Substitutions in a nanobody against an acyl carrier protein

The nanobody covered a largely helical surface of an acyl carrier protein from Streptomycetaceae, where exposed hydrophobic side chains lay among acidic residues and an arginine. All structures and binding outcomes here were computed, by predicting and scoring each complex, and none was measured.

Target: MTDTDHEALIRLVCQVVRLMAPQQPRAVRPADRLVGDLGFHSLALVEMSFTLEGLFSLDEMAMEDARRIVRVQDIADLVREAIEEGAGQMPSDDDLSDLAERYGTVWEPVS

Starting nanobody: QVQLQESGGGLVQAGGSLRLSCAASGNSISGYAVGWYRQAPGKEREFVAAISAGGRTEYADSVKGRFTISRDNAKNTVYLQMNSLKPEDTAVYYCASFPPLYWGQGTQVTVSS

Predicted structure:
Amino acid sequence: MTDTDHEALIRLVCQVVRLMAPQQPRAVRPADRLVGDLGFHSLALVEMSFTLEGLFSLDEMAMEDARRIVRVQDIADLVREAIEEGAGQMPSDDDLSDLAERYGTVWEPVS
Amino acid sequence: QVQLQESGGGLVQAGGSLRLSCAASGNSISGYAVGWYRQAPGKEREFVAAISAGGRTEYADSVKGRFTISRDNAKNTVYLQMNSLKPEDTAVYYCASFPPLYWGQGTQVTVSS
């Protein structure tokens, strides 16, 4: 994965996490802690885990490592590794639009 | 938006079995993950089991080997088969669909010794 593709993945992950964050933050940064900074409690973490699995087509082994995730950057690292190993893939624009619509909003690509 | 209604709760002796149902209406659940959560008096709601849209399952350690989650998309329903029940399983059981997270109303399960 190129540096430009990796940066785009980080931004994508931040946008997805923002949709799911219980505190509805204006912005999500790679360094934000899911629990401590964004308010993810155990129920929201389960929701996020299944959502990320479906969105990035992650396999079961990649999802076992998800329980050690603390920060948003850790999600991006897990997804990047899965994609590089053929155990995941980037979502389509339609996948992202469908997710945003479920949250009552429109997906706006990051430039 | 989807509406979820749990059923199948009740009083059962330790070692017994119950099957909970989570019937959805207002929308199909075929594109959603569905989970079961439980809350005992004075405790926080905790994860029990979930099934992805594709059928992959996950269980809390405390219920592995005793509980089985399944889905029947044709009936728009998710099930929790609970075997070898223990008094510690006593709680209100809620189903939920995600994303986003929508809750059902809950069904009481009481396991007597």
């Amino acid at each position: 994965m190129t540096d430009t593709d990796h940066e785009a993945l980080i931004r994508l992950v931040c946008q997805v996490v923002r949709l799911m964050a219980p505190q509805q933050p204006r912005a999500v940064r790679p360094a934000d802690r899911l629990v401590g900074d964004l308010g993810f409690h155990s129920l929201a973490l389960v929701e996020m885990s299944f959502t990320l699995e479906g969105l990035f087509s992650l396999d079961e082994m990649a999802m076992e490592d998800a329980r050690r995730i603390v920060r948003v950057q850790d999600i991006a690292d897990l997804v990047r590794e899965a994609i590089e190993e053929g155990a995941g893939q980037m979502p389509s624009d339609d996948d992202l639009s469908d997710l945003a619509e479920r949250y009552g909003t429109v997906w706006e690509p990051v430039s | 938006q989807v509406q979820l209604q749990e059923s199948g709760g009740g009083l059962v002796q330790a070692g017994g079995s119950l099957r909970l149902s989570c019937a959805a209406s207002g929308n199909s659940i075929s594109g959603y993950a569905v989970g079961w959560y439980r809350q005992a008096p004075g405790k926080e709601r905790e994860f029990v089991a979930a099934i992805s849209a594709g059928g992959r399952t996950e269980y809390a350690d405390s219920v592995k080997g005793r509980f089985t989650i399944s889905r029947d998309n044709a009936k728009n329903t998710v099930y929790l088969q609970m075997n070898s029940l223990k008094p510690e399983d006593t709680a209100v059981y809620y189903c939920a669909s995600f994303p986003p997270l929508y809750w059902g109303q809950g069904t009481q399960v009481t396991v007597s010794s």

Numbering runs sequentially along each chain, without an antibody scheme. Initially, the binder's framework covered target L43 and V46, CDR2 met target F50, E53 and E60, CDR1 reached target R102, and CDR3 stretched from target E47 to Y103. Each variant was compared with the parent, the best design up to that point.

G31K/Y32Q/A53P was predicted to bind more weakly than the starting design and was dropped. In CDR1, K31 traded glycine's backbone hydrogen bond to target R102 for a salt bridge with target D95, while Q32 kept tyrosine's contact with R102. In CDR2, P53 newly touched target G54. These contacts did not explain the decline.

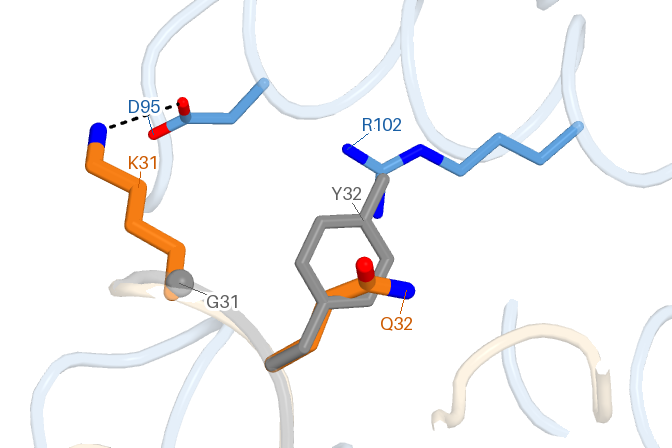
G31K and Y32Q near target D95 and R102, with the old binder overlaid on the new pose; old side chains are gray, new ones orange and target residues blue. These views use one predicted model apiece and draw its polar contacts as dashes; the discussion ignores those that don't recur across predictions.

P99A/Y102N, in CDR3, was predicted to bind more tightly and became the parent. A99 lost proline's contact with target L99 and its backbone bond to target R102, but stayed against target T51 and Y103 and formed a backbone hydrogen bond to target E47. Alanine has the amide hydrogen that proline lacks, which may have helped. Binder residue 102 went from grazing the target to no steady contact.

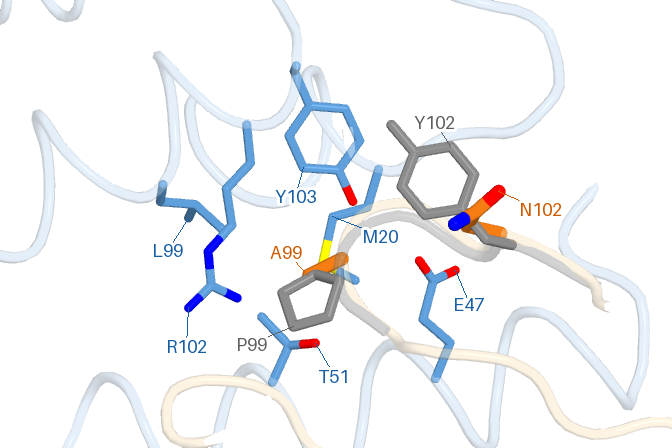
P99A and Y102N with target E47, T51, R102 and Y103.

G31K/L101S was predicted to be damaging and was discarded. K31 paired with target D98 in place of the backbone bond to R102. In CDR3, serine still hydrogen-bonded to target E47 but lost leucine's packing there, and binder A99 lost its own bond to E47.

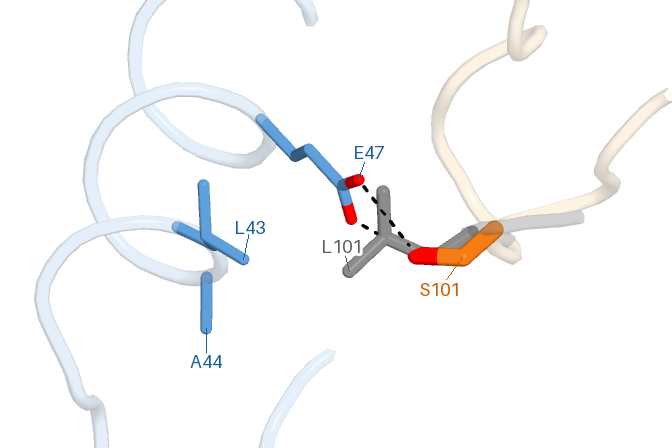
L101S beside target L43, A44 and E47.

G31K/R56G/L101I was superior by the score and was carried forward. I101 retained leucine's contacts with target E47 and added hydrophobic contact with L43, a plausible source of the gain. K31 formed a salt bridge with target D95 while keeping the backbone bond to R102. In CDR2, G56 gave up arginine's salt bridge with target E53, and binder S52 moved from target F50 to hydrogen-bond with E53.

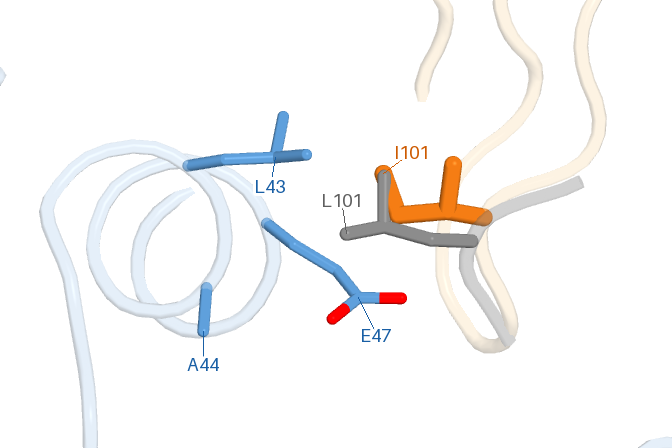
L101I beside target L43, A44 and E47.

A50L/S52M/A99M was predicted to bind far worse, leaving the parent unchanged. The three small binder residues had sat against target F50, E53 and T51/Y103, respectively. Enlarging them together may have crowded the interface, but the complex could not be modelled reliably.

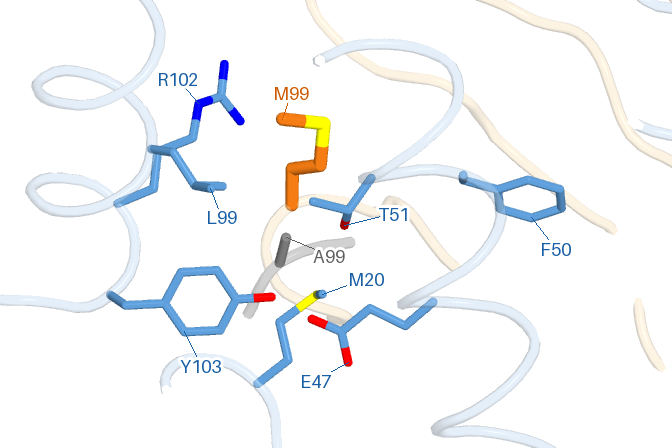
A99M with target E47, T51, R102 and Y103.

I51Y/F98E/A99Q was inferior by the score and was set aside. The binder shifted to a different pose. Its F98 ring had covered target V46, E47 and F50, whereas E98 lay against L43 and put a probably repulsive charge beside E47. Q99 exchanged alanine's backbone bonds for a hydrogen bond to the target's M20 backbone, and Y51 made no steady contact.

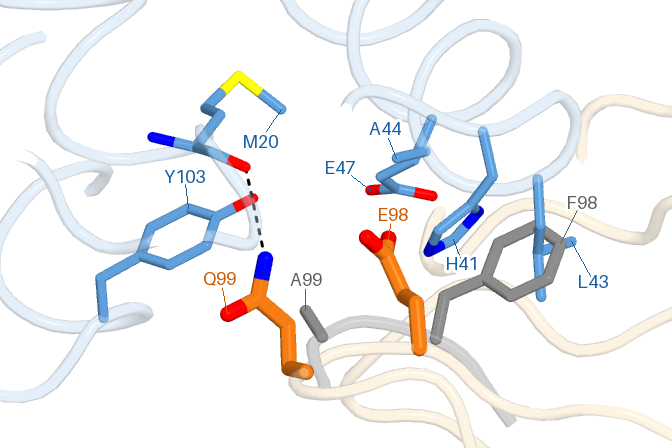
A99Q and F98E near target M20, L43, E47 and Y103, with the old binder overlaid on the new pose.

S52T/F98Y was predicted to bind much more weakly and was not kept. T52 touched target E53 without serine's hydrogen bond, and Y98 met the same residues as phenylalanine. Packing was lost between binder F47 and target V46, and between binder I101 and target E47. The added methyl or hydroxyl group may have disturbed a close fit.

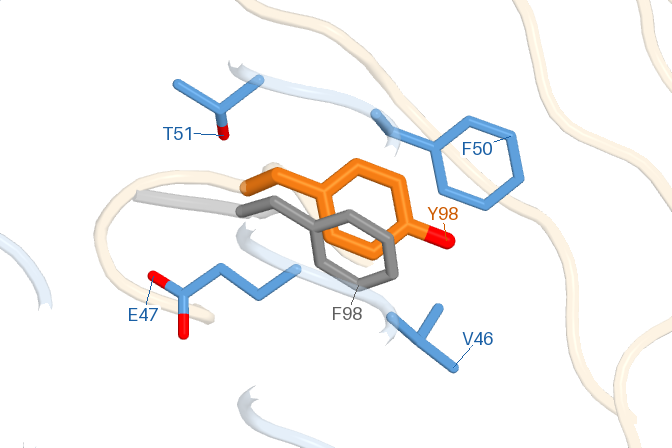
F98Y with target V46, E47, F50 and T51.

Y32K/I101L was predicted to be strongly damaging, so the parent stayed. Where tyrosine had rested against target R102, lysine brought a like charge, and binder K31 lost its backbone bond to that arginine. L101 kept contact with target L43 and the backbone bond to E47, but no longer lay against E47. Either change could have been responsible.

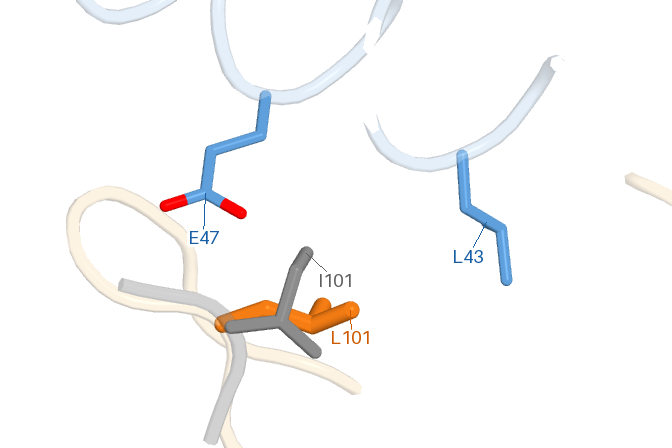
I101L beside target L43 and E47.

Y32Q/G56R was predicted to be advantageous and gave a new parent. The restored R56 lay along target E53 and E60 and formed a salt bridge with E53, suiting an acidic patch that glycine had hardly reached. Q32 preserved contact with target R102. Binder S52 returned from target E53 to F50, and binder K31 lost its backbone bond to R102.

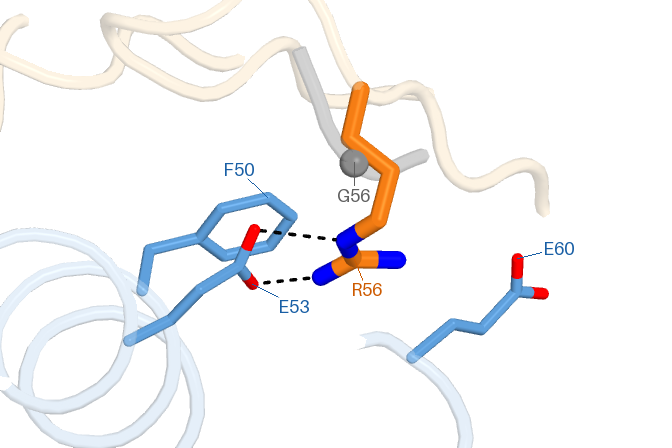
G56R with target F50, E53 and E60.

A53P/A99P was predicted to bind worse and was rejected. P53 gained contact with target G54, and P99 with target M20, but proline removed the backbone bond from position 99 to target E47. Binder F98 and I101 also lost their contacts with target V46 and L43, respectively, suggesting that CDR3 sat less well.

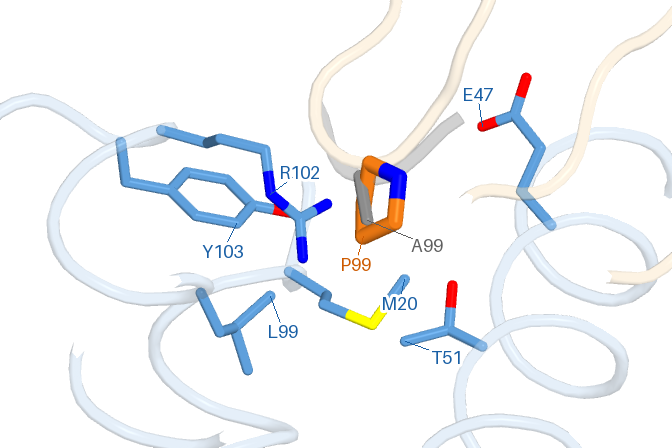
A99P with target M20, E47, T51, R102 and Y103.

S52L/I101Q was far inferior by the score and went no further. Q101 held the backbone bond to target E47 but lost isoleucine's packing against L43 and E47. The larger L52 touched both target F50 and E53, while binder E58 lost contact with F50.

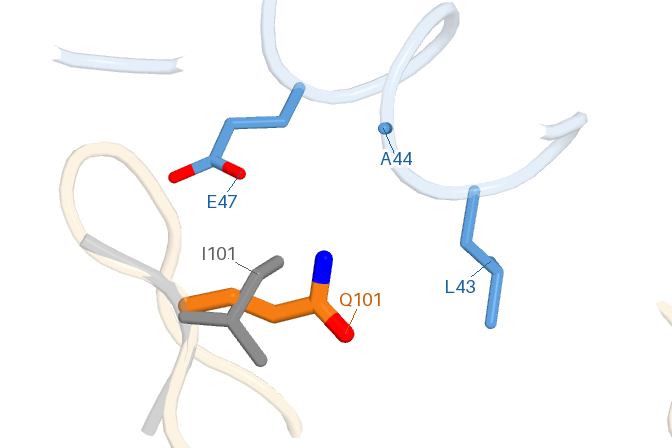
I101Q beside target L43, A44 and E47.

A53P/I101S was predicted to bind much more weakly and was dropped. Binder position 53 made no steady contact before or after. S101 offered a hydrogen bond to target E47 in place of isoleucine's packing, and framework W103 lost target L43, leaving that hydrophobic side chain less covered.

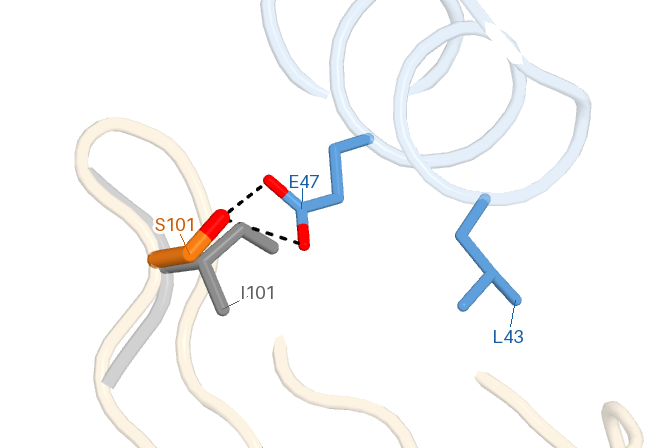
I101S beside target L43 and E47.

Q32R/I101V was predicted to be tolerated, scoring about level with the parent, which was retained. Valine, β-branched like isoleucine, preserved the contacts with target L43 and E47. R32 still lay against target R102 despite their like charges. Binder K31 lost its salt bridge with target D98, while binder S52 gained a hydrogen bond to target E53.

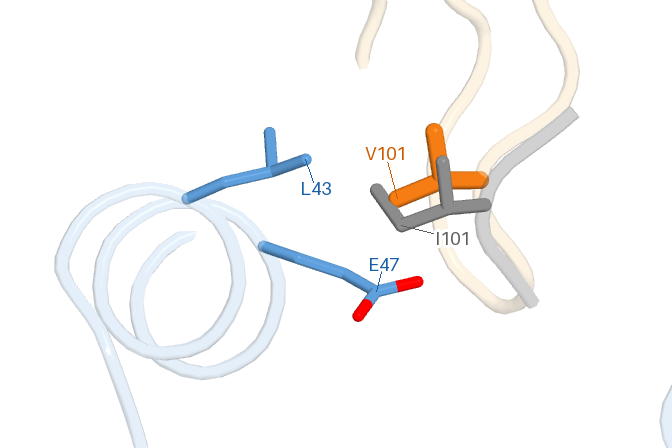
I101V beside target L43 and E47.

I51V/I101S was predicted to be very damaging and was discarded. Binder position 51, in CDR2, only brushed target F50 with either side chain. S101 hydrogen-bonded to target E47 and kept the backbone bond too, so the missing nonpolar contact with L43 and E47 was the likelier cause.

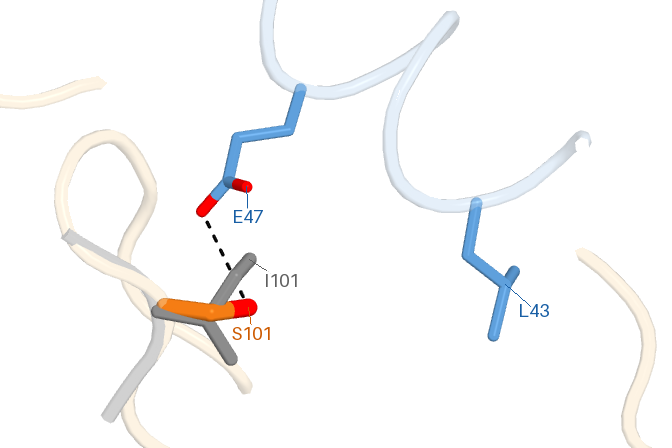
I101S with target L43 and E47.

Q32D/A99P/I101S was predicted to bind worse, and the parent stood. D32 turned glutamine's contact with target R102 into a salt bridge. However, P99 lost the backbone bond to target E47, S101 lost isoleucine's packing, and binder K31 parted from target D98. Any benefit from the new charge pair apparently fell short of these losses.

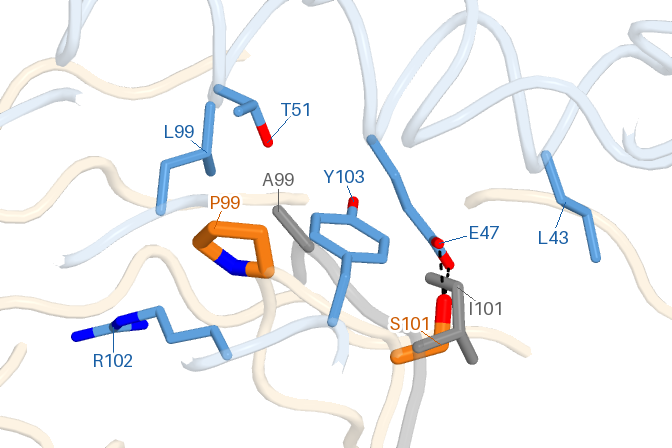
A99P and I101S with target L43, E47, T51, R102 and Y103.

I29L/I101S scored as markedly inferior and was set aside. Neither residue at CDR1 position 29 steadily touched the target. Serine again replaced packing against target L43 and E47 with a hydrogen bond to E47, which pointed to position 101, although an effect on CDR1 shape remained possible.

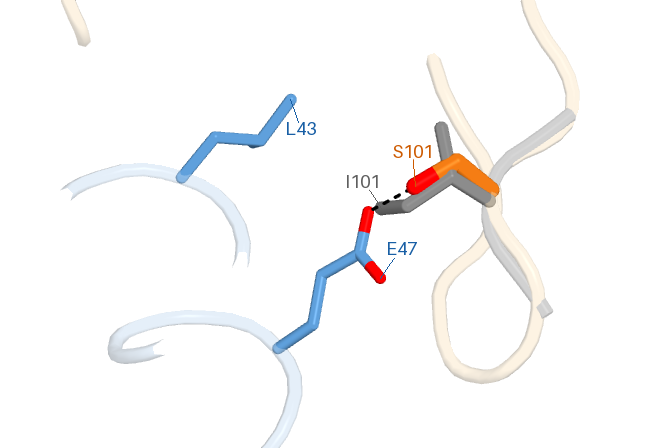
I101S next to target L43 and E47.

R56H/P100F was predicted to bind far more weakly and was not kept. It removed both the arginine paired with target E53 and the CDR3 proline nestled against target R102 and Y103. No dependable complex emerged, so the new contacts were unknown.

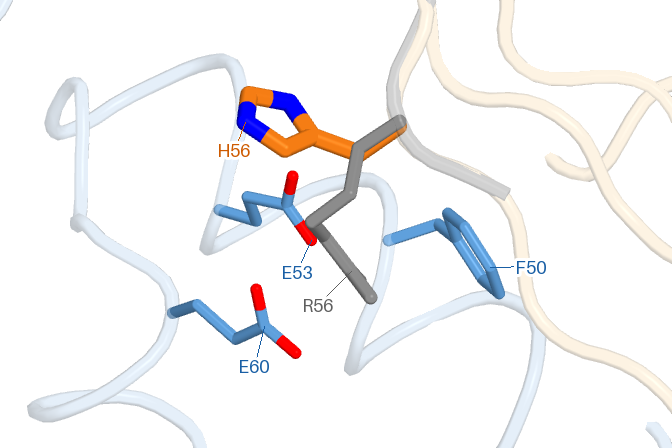
R56H near target F50, E53 and E60, with the variant overlaid on the parent's pose.

S52H/R56Y/I101A was predicted to be highly damaging and was rejected. Y56 touched target E60 but lost the salt bridge with E53. H52 spread from target F50 to E53, and binder E58 lost contact with F50. A101 scarcely reached target E47 and missed L43, while binder A99 lost its bond to E47.

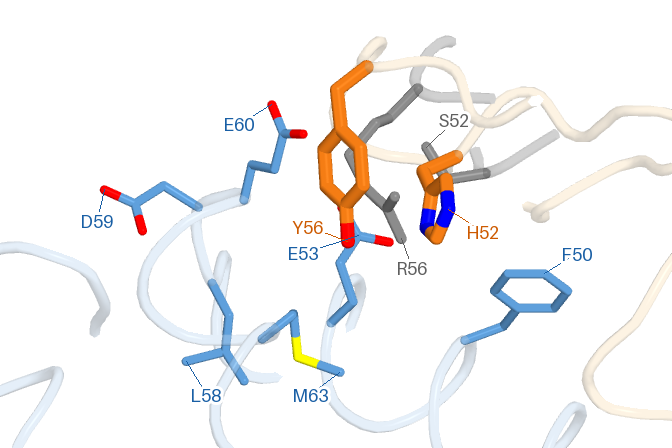
R56Y and S52H with target F50, E53 and E60.

R56K/P100F was predicted to bind much worse and was dropped, again without a reliable pose. Lysine preserved the positive charge that had faced target E53, so suspicion fell on phenylalanine replacing the compact, rigid proline beside target R102 and Y103. Neither substitution was tested alone, however.

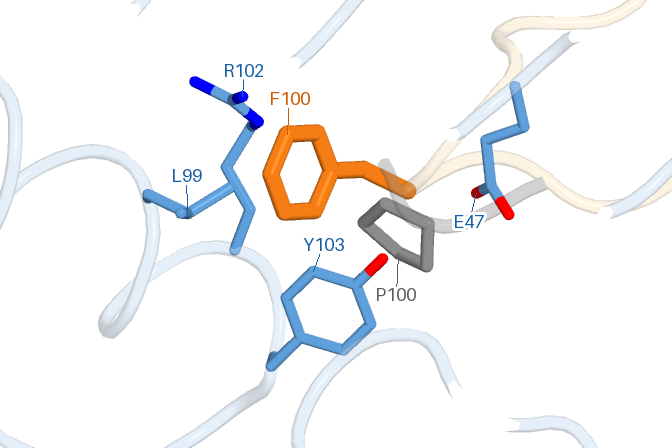
P100F near target E47, L99, R102 and Y103, with the variant overlaid on the parent's pose.

The best design carried G31K/Y32Q/P99A/L101I/Y102N. Its interface was modelled with confidence, and it was predicted to bind far more tightly than the starting nanobody.

Final nanobody: QVQLQESGGGLVQAGGSLRLSCAASGNSISKQAVGWYRQAPGKEREFVAAISAGGRTEYADSVKGRFTISRDNAKNTVYLQMNSLKPEDTAVYYCASFAPINWGQGTQVTVSS

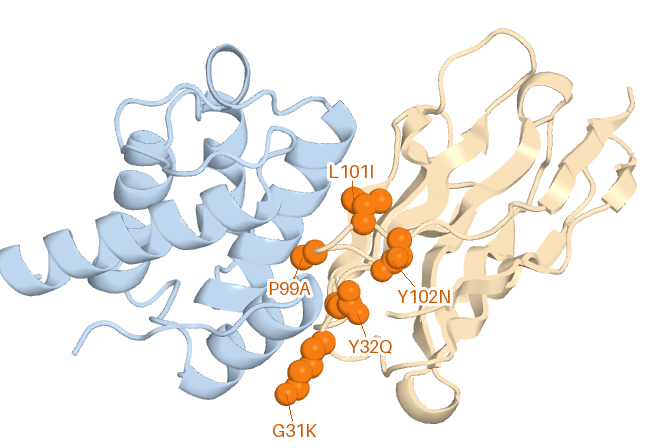
The final complex, with the target pale blue, the binder pale orange and side chains differing from the start as orange spheres.

For this target, the predictions favored a closely fitting CDR3: phenylalanine at binder position 98 over target V46, E47 and F50, alanine at 99 with its backbone available to E47, and proline at 100 against target R102 and Y103. Binder position 101 showed the clearest preference, for isoleucine or valine against target L43 and E47, with framework Y37 and W103 also covering L43. Around target F50, the favored design kept small residues at binder positions 33, 50 and 52. At the edges, it placed binder R56 by target E53, K31 by target D98 and Q32 by target R102, although the E53 salt bridge was not essential.

The predictions disfavored variants with polar or very small residues at binder position 101, larger ones at 52 or 99, a return to proline at 99, glutamate or tyrosine at 98, or phenylalanine at 100. Because substitutions always came in groups, these preferences are inferences, strongest where the same pattern recurred with different partners.